Designing a nanobody against a Hibiscus Pol polyprotein

The target sequence came from the retrovirus-related Pol polyprotein from transposon TNT 1-94 of Hibiscus trionum: MKTKFEGIARVKRPTLQALRRDFEILKMKTSETIIEYFARVMSTSNKMRSNGEQMKDVTIVEKILRMLTEKFNYVVVSIEESKDIDALTIDGLQSSLIVHERKFHKL

The starting nanobody, numbered sequentially along its chain, was: QVQLVESGGGVVQPGRSLRLSCAASGSISNISIMGWYRQAPGKQRELVASIRFWVGEINYADSVKGRFTISRDNSKNTMYLQMNSLKPEDTAVYYCYARQLVAIGSNRPRFEDYWGQGTQVTVSS

Modelled complex:
């Protein structure tokens, strides 16, 4: 279980079980932007995939939608009612949520 | 891939109560919505009550507010509709409904809708 950069990677190989726990507890923090939130979700998801987890996009999308802060509840309901399949891709979801986030902050 | 089985319908007098049950089985992960719809003869199917699990929101049709209560027993994967103070206007076939996020094709998320077969509720003297 050695890496090519053993001296650099001394705190680096979380087990898949630890990564699964990290994914389970992920939720959007109150001060976090959508970009920051997606970055954390994808970082954990990509590490899980690199460690052999067959992580489907549906699992990632469900996690994101379930664990947004409640100021996005209207957007989640709107997505649940939508027939727009493209809005359910990870990139499409991020784009939609950024648009709604900017509306919260417009002057 | 979700199977919904309703029970608890019947014939009752006005002012009485019934409790409907909907047992969910199969691949039940990622269900975002469960609810009850009803359809009276000659009318369109209408929402009675729903639970949105992701946002924690419960909704009722105005005609049943204060009389009906939707709830879920997670240990049994069963949803309930407690129907109190029943009126003749509540006579209908009641359908259990679920909306699930599934993968389509190679990896594309999509919502799918599932319906039970319905249970008759008749409120008459």
């Amino acid at each position: 279980m050695k890496t090519k950069f053993e001296g650099i990677a001394r705190v680096k190989r979380p087990t898949l079980q630890a990564l699964r726990r990290d994914f389970e507890i992920l939720k959007m923090k109150t001060s976090e932007t959508i970009i920051e939130y997606f970055a954390r979700v994808m970082s954990t998801s990509n590490k899980m995939r690199s460690n052999g987890e067959q992580m489907k996009d549906v699992t990632i999308v469900e996690k994101i939608l379930r664990m947004l802060t409640e100021k996005f509840n209207y957007v989640v309901v709107s997505i649940e009612e939508s027939k727009d399949i493209d809005a359910l891709t990870i990139d499409g979801l991020q784009s939609s949520l950024i648009v709604h986030e900017r509306k919260f902050h417009k002057l | 891939q979700v199977q919904l089985v309703e029970s608890g319908g019947g014939v009752v007098q006005p002012g009485r109560s019934l409790r409907l049950s909907c047992a969910a089985s199969g691949s039940i992960s990622n269900i975002s919505i469960m609810g009850w719809y009803r359809q009276a003869p000659g009318k369109q199917r209408e929402l009675v009550a729903s639970i949105r699990f992701w946002v924690g929101e419960i909704n009722y049709a105005d005609s049943v507010k204060g009389r009906f209560t939707i709830s879920r027993d997670n240990s049994k994967n069963t949803m309930y509709l407690q129907m109190n103070s029943l009126k003749p206007e509540d006579t209908a076939v009641y359908y259990c409904y679920a909306r699930q996020l599934v993968a389509i094709g190679s990896n594309r998320p999509r919502f799918e809708d599932y319906w039970g077969q319905g249970t008759q509720v008749t409120v008459s003297s």

All structures, and all judgments of whether an edit strengthened, weakened or maintained binding, were computed rather than measured.

Step 1. The nanobody received tyrosine in place of Trp54 and arginine in place of Asn107, and predicted affinity decreased sharply. Trp54, in CDR2, had lain against the target's helical residues Glu62, Leu65, Arg66, Val76 and Glu80, while Asn107, in CDR3, had hydrogen-bonded to target Asp57. The variant could not be placed reliably. A smaller ring, disrupted hydrogen bonds or both may have been responsible, and the starting design remained the parent.

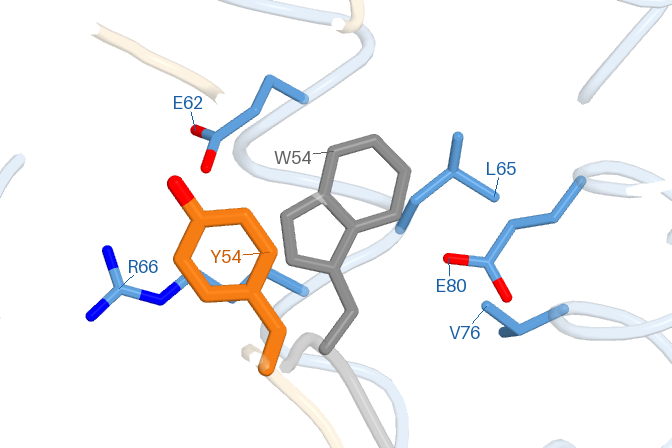
Tyrosine (orange) in place of Trp54 (gray), overlaid on the parent's pose, with target Glu62, Leu65, Arg66, Val76 and Glu80 in blue. These views use one predicted model apiece and draw its polar contacts as dashes; the description keeps to bonds found in a majority of the models.

Step 2. Asparagine in place of Pro109 and glutamate in place of Phe111 brought a large predicted loss. In the parent's CDR3, Pro109 had touched target Asp57, Val58, Val61 and Leu88, and Phe111 had met target Ile79, Glu80 and Leu88. No dependable pose emerged, but polar side chains plausibly suited this largely hydrophobic patch poorly, especially an acid near target Glu80.

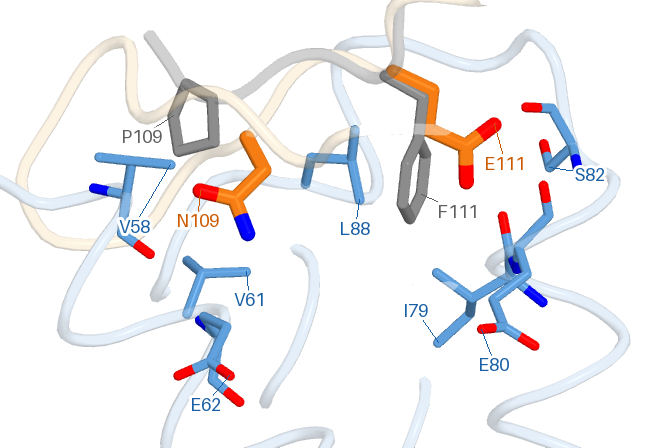
Asparagine and glutamate in place of Pro109 and Phe111, overlaid on the parent's pose near target Val58, Val61, Ile79, Glu80 and Leu88.

Step 3. With histidine in place of Asn30 and asparagine in place of Gly56, the modelled interface improved. In CDR1, Asn30 had touched only target Glu62, whereas histidine hydrogen-bonded to that acid and also reached target Val58 and Thr59. Position 56, in CDR2, made no lasting contact in either form. The larger polar ring was thus the likelier contributor, although neither edit was tried alone. Both were carried forward.

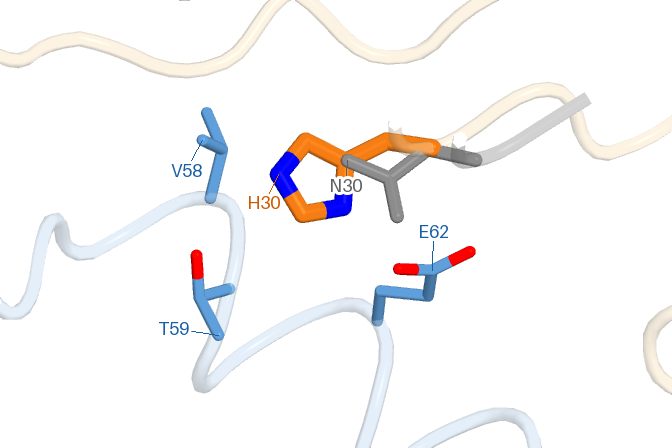
Histidine in place of Asn30, beside target Val58, Thr59 and Glu62.

Step 4. Valine in place of Ile31 and lysine in place of Arg52 greatly decreased predicted affinity. Ile31, in CDR1, had merely grazed target Glu62, but Arg52, in CDR2, had rested on target Val77 and formed salt bridges with Glu80 and Glu81. Lysine kept the charge without the broad guanidinium group and perhaps could not span both acids, though the variant's placement was too uncertain to show this.

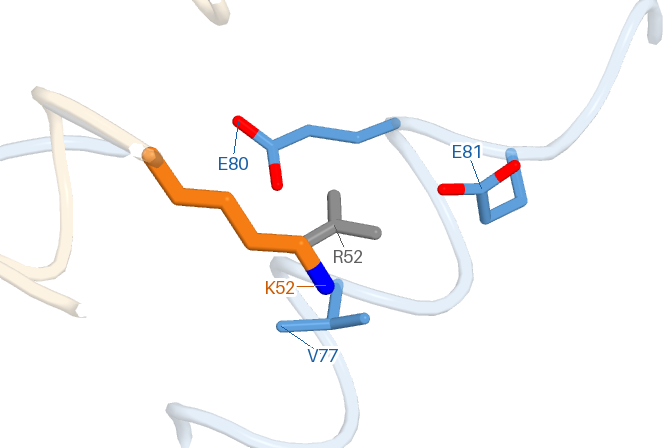
Lysine in place of Arg52, superimposed on the parent's pose with target Val77, Glu80 and Glu81.

Step 5. Glutamine in place of Arg110 was paired with leucine in place of Phe111, and the modelled interface deteriorated severely. These CDR3 neighbours had covered target Ile85 and the Ile79, Glu80 and Leu88 patch, respectively. No convincing binding arrangement remained. Leucine may have been an inadequate substitute for a flat aromatic ring, but the removal of arginine could also have mattered.

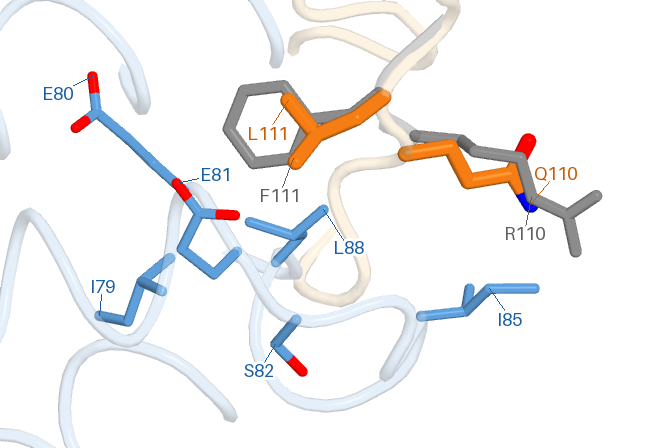
Glutamine and leucine in place of Arg110 and Phe111, overlaid on the parent's pose near target Ile79, Glu80, Ile85 and Leu88.

Step 6. Leucine in place of Ser32, together with valine in place of Leu101, gave a large predicted loss. Ser32, in CDR1, had only brushed target Glu80, while Leu101, in CDR3, had sat against target Val58 and Val61. Without a trustworthy pose, either added hydrophobic bulk beside the acid or a shorter reach toward the valines remained a possible cause.

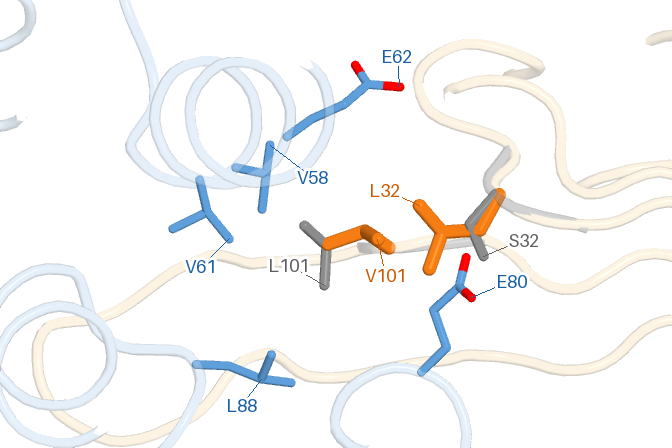
Leucine and valine in place of Ser32 and Leu101, laid onto the parent's pose with target Val58, Val61, Glu62 and Glu80.

Step 7. Given leucine in place of Ile31 and lysine in place of Arg99, the nanobody showed a predicted gain. In CDR3, lysine preserved arginine's hydrogen bond to the backbone of target Glu80 and also packed against that residue. Arginine had stood close to target Lys83, so reduced charge repulsion may have helped, although the edits were not separated. Leu31 had no persistent contact, and the nanobody's Trp54 lost its packing against target Val76 and Glu80. This variant became the parent.

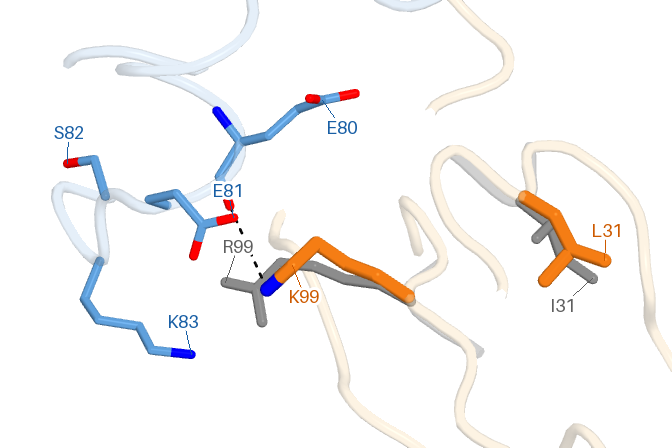
Leucine and lysine in place of Ile31 and Arg99, with target Glu80, Glu81, Ser82 and Lys83.

Step 8. With leucine in place of His30 and asparagine in place of Arg52, predicted affinity decreased steeply. Leucine could not reproduce histidine's hydrogen bond to target Glu62, nor could the short, neutral asparagine form salt bridges with target Glu80 and Glu81. Either deficit might explain why the variant found no well-defined position.

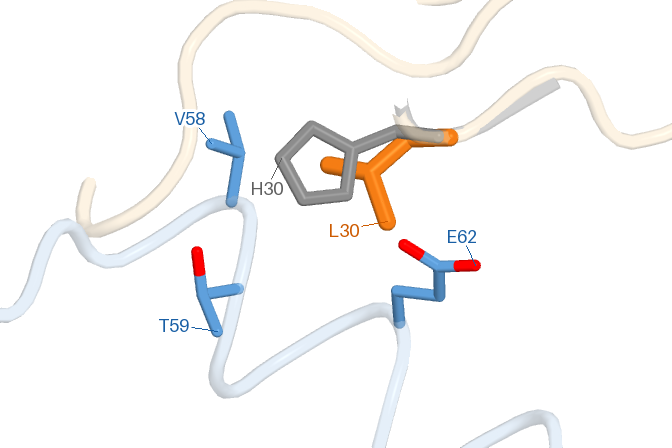
Leucine in place of His30, superimposed on the parent's pose beside target Val58, Thr59 and Glu62.

Step 9. Arginine in place of Ser32 and tyrosine in place of Pro109 produced a large predicted loss. Yet Arg32 turned a marginal contact with target Glu80 into a salt bridge. Tyr109 retained proline's contacts, by then just target Asp57 and Val58, and added packing and a backbone-to-backbone hydrogen bond with target Leu88. The contacts did not explain the loss.

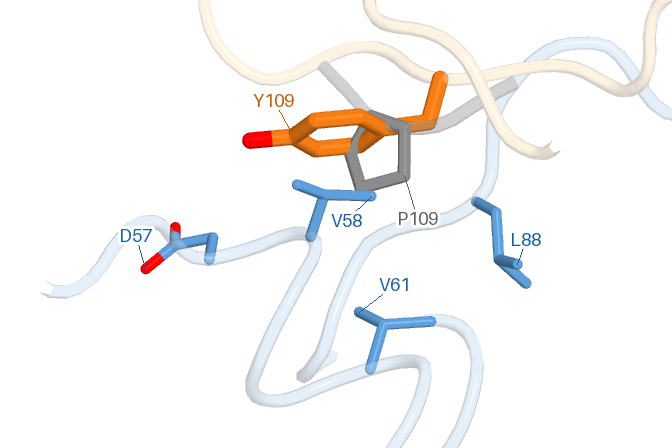
Tyrosine in place of Pro109, with target Asp57, Val58, Val61 and Leu88.

Step 10. When the nanobody carried proline in place of Phe53 and leucine in place of Phe111, the modelled interface deteriorated greatly. Phe53 had scarcely reached target Arg66, but proline might have distorted CDR2 between Arg52 and Trp54. The variant had no reliable pose. As in step 5, losing the ring that covered target Ile79, Glu80 and Leu88 was another possible cause.

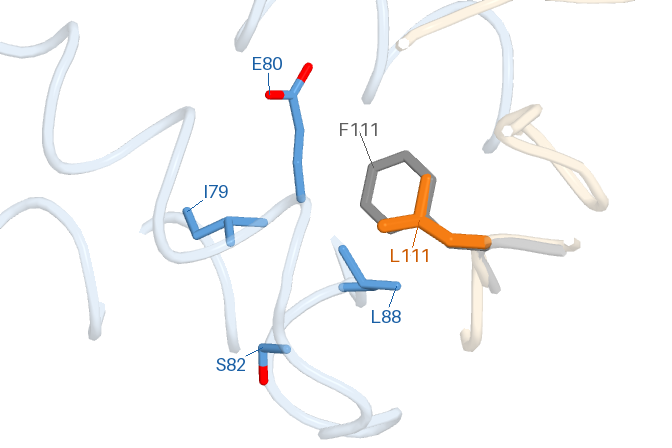
Leucine in place of Phe111, overlaid on the parent's pose near target Ile79, Glu80, Ser82 and Leu88.

Step 11. Serine in place of Val55 and leucine in place of Pro109 left predicted affinity essentially unchanged. In CDR2, valine had packed against target Asn73 and Val76, whereas serine only skimmed Asn73. Leu109 added contacts with target Val61 and Leu88, including a backbone hydrogen bond to the latter. Gains in one loop may have offset losses in the other, and the parent was retained.

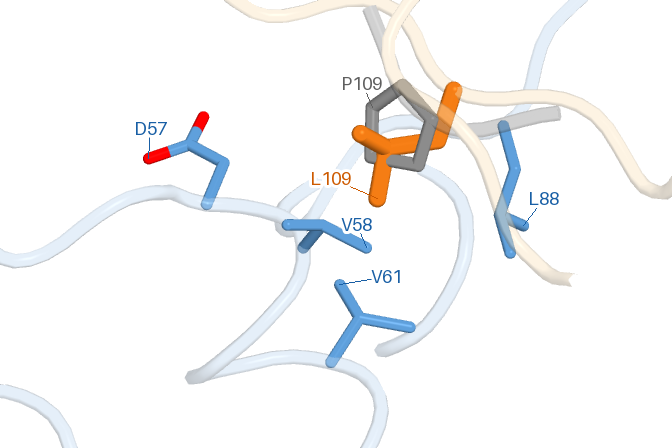
Leucine in place of Pro109, beside target Asp57, Val58, Val61 and Leu88.

Step 12. Valine in place of Pro109, as a single edit, increased predicted affinity. It gave up target Asp57, kept Val58, gained Val61 and Leu88, and formed the backbone hydrogen bond with Leu88. Proline lacks an amide hydrogen, so the benefit plausibly came from supplying that donor along with a compact hydrophobic side chain. Elsewhere, nanobody Ala103 and Arg108 gained contact with target Val58 and Ala87, respectively, although Trp54 lost a hydrogen bond to target Glu62 and Phe111 parted from target Leu88. The edit was carried forward.

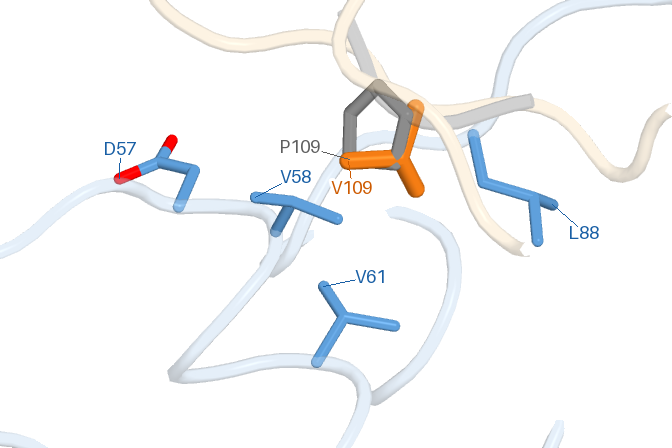
Valine in place of Pro109, with target Asp57, Val58, Val61 and Leu88.

Step 13. Threonine in place of Leu101 and lysine in place of Arg108 led to a large predicted loss. Leucine had spanned target Val58, Val61 and Glu62, but the shorter, more polar threonine reached only Val58. Lys108 kept the contact with target Ala87 and added Thr89. Since nanobody Trp54 and Asn107 also gained contacts, poorer packing at position 101 seemed the likelier cause, though it was not isolated.

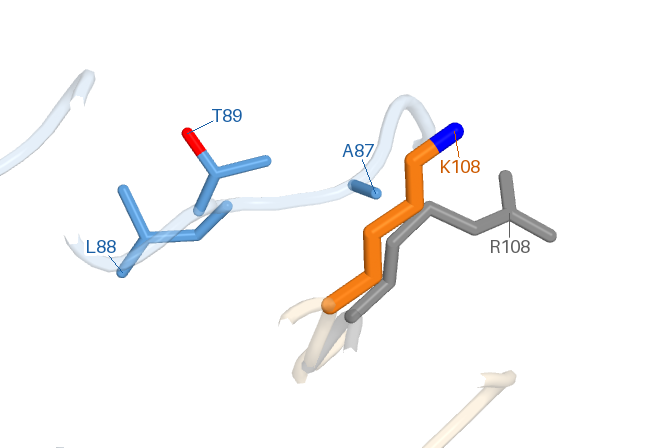
Lysine in place of Arg108, near target Ala87, Leu88 and Thr89.

Step 14. With tyrosine in place of Ser32 and histidine in place of Trp54, the modelled interface deteriorated sharply. Tyr32 reached target Glu62 and Arg66 and hydrogen-bonded to Glu80. His54 hydrogen-bonded to target Glu62 and Arg66 but lacked tryptophan's contact with Leu65. Nanobody Ile33 also lost its packing against target Glu80, as did Arg52 against target Val77 and Glu81. The new polar interactions apparently could not repay the lost packing.

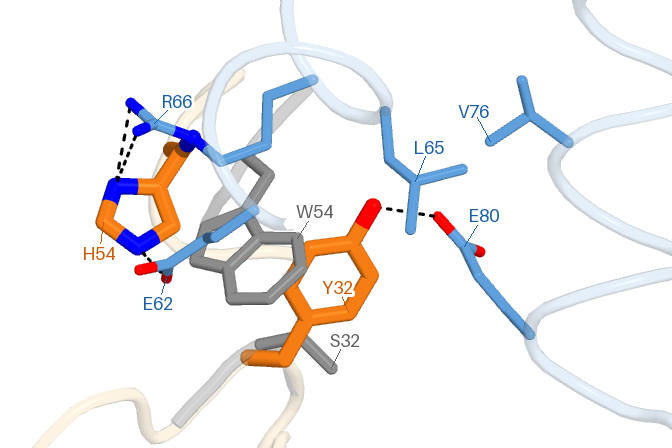
Tyrosine and histidine in place of Ser32 and Trp54, with the parent laid onto the new pose near target Glu62, Leu65, Arg66 and Glu80.

Step 15. Arginine in place of Ile33 and isoleucine in place of Val109 decreased predicted affinity. Ile109 made the same contacts as valine, while Arg33, in CDR1, exchanged packing against target Glu80 for a salt bridge with Glu81. That exchange, or the extra bulk at position 109, may have outweighed new hydrogen bonds from nanobody Ser32 and Trp54 to target Glu80 and Glu62.

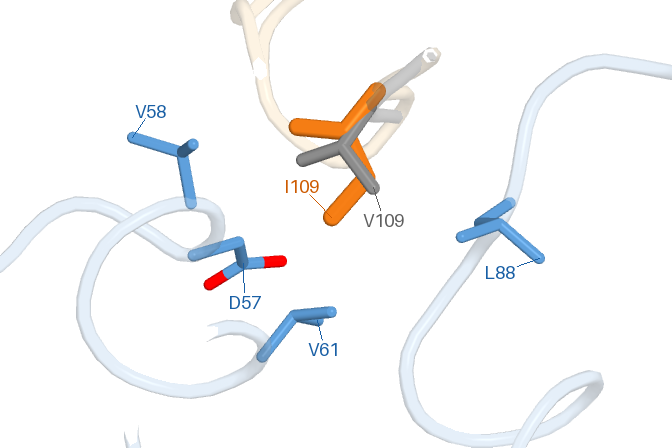
Isoleucine in place of Val109, beside target Asp57, Val58, Val61 and Leu88.

Step 16. Phenylalanine in place of Lys99 accompanied tyrosine in place of Val109, and the predicted loss was large. Phe99 lay against target Glu80 and Lys83, and Tyr109 extended to target Asp57 and Thr89, but their predecessors' hydrogen bonds to the Glu80 and Leu88 backbones disappeared. The nanobody shifted, and its Arg52, Ala103 and Arg108 lost packing contacts, suggesting that the two rings were hard to accommodate together.

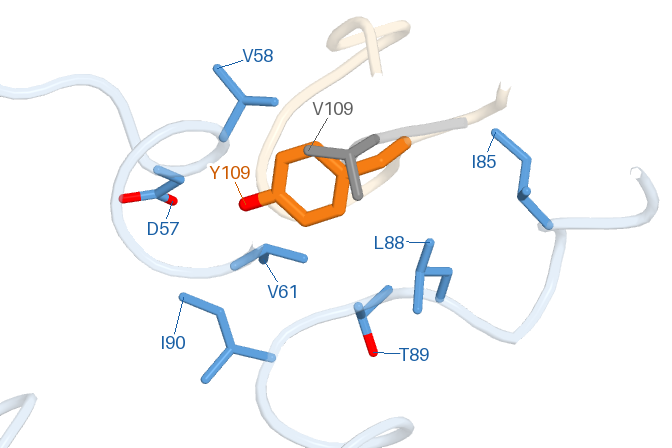
Tyrosine in place of Val109, with target Asp57, Val58, Val61, Leu88 and Thr89.

Step 17. Aspartate in place of Ser106 made no appreciable difference to predicted affinity. Both forms of this CDR3 residue only grazed target Asp57, probably too loosely for the added negative charge to matter. The edit was not kept.

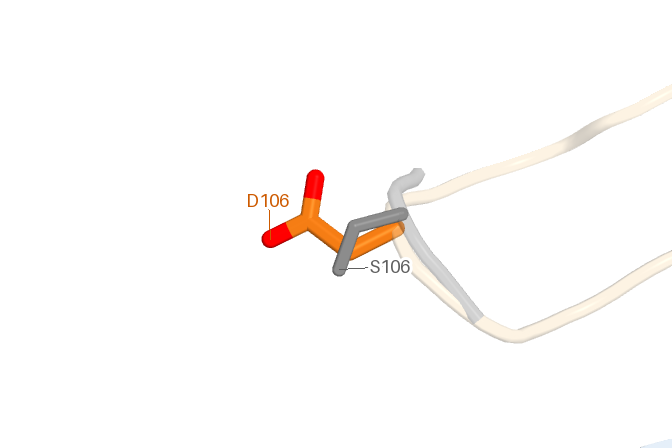
Aspartate in place of Ser106, with no target residue near enough to be drawn.

The best design overall came from step 12 and represented a large predicted gain over the start. It carried His30, Leu31, Asn56, Lys99 and Val109, and its interface was modelled with confidence.

Its sequence was: QVQLVESGGGVVQPGRSLRLSCAASGSISHLSIMGWYRQAPGKQRELVASIRFWVNEINYADSVKGRFTISRDNSKNTMYLQMNSLKPEDTAVYYCYAKQLVAIGSNRVRFEDYWGQGTQVTVSS

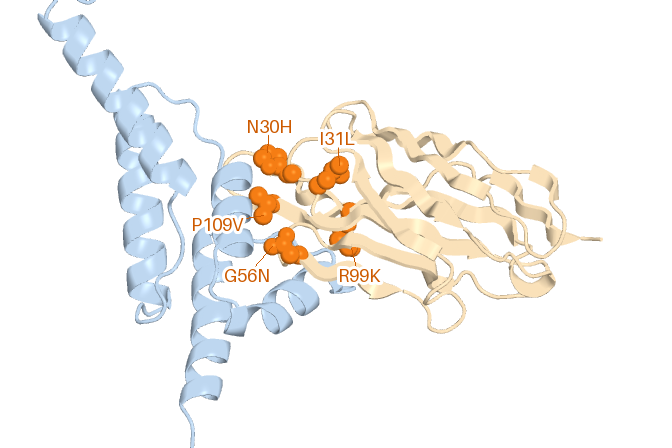
The final complex, with the target pale blue, the nanobody pale orange and the side chains that differ from the start as orange spheres.

The predictions favoured aliphatic side chains against the target's Val58, Val61 and Leu88 patch: leucine at nanobody position 101 and valine at 109, with a backbone free to hydrogen-bond to target Leu88. Only the valine's benefit was shown by a single edit. The target's acids were best met by His30 bonding to Glu62, Arg52 bridging Glu80 and Glu81, and Lys99 holding the Glu80 backbone. Further packing came from nanobody Trp54 against target Glu62, Leu65 and Arg66, Phe111 against Ile79 and Glu80, Ile33 against Glu80, and Val55 against Asn73 and Val76.

The predictions disfavoured variants with smaller side chains at nanobody positions 52, 54, 101 or 111, bulky ones at 32, arginine at 33, or aromatic rings at 99 or 109, although each warning rested on paired edits. Extra salt bridges and hydrogen bonds did not by themselves ensure a predicted gain, particularly where existing packing was lost.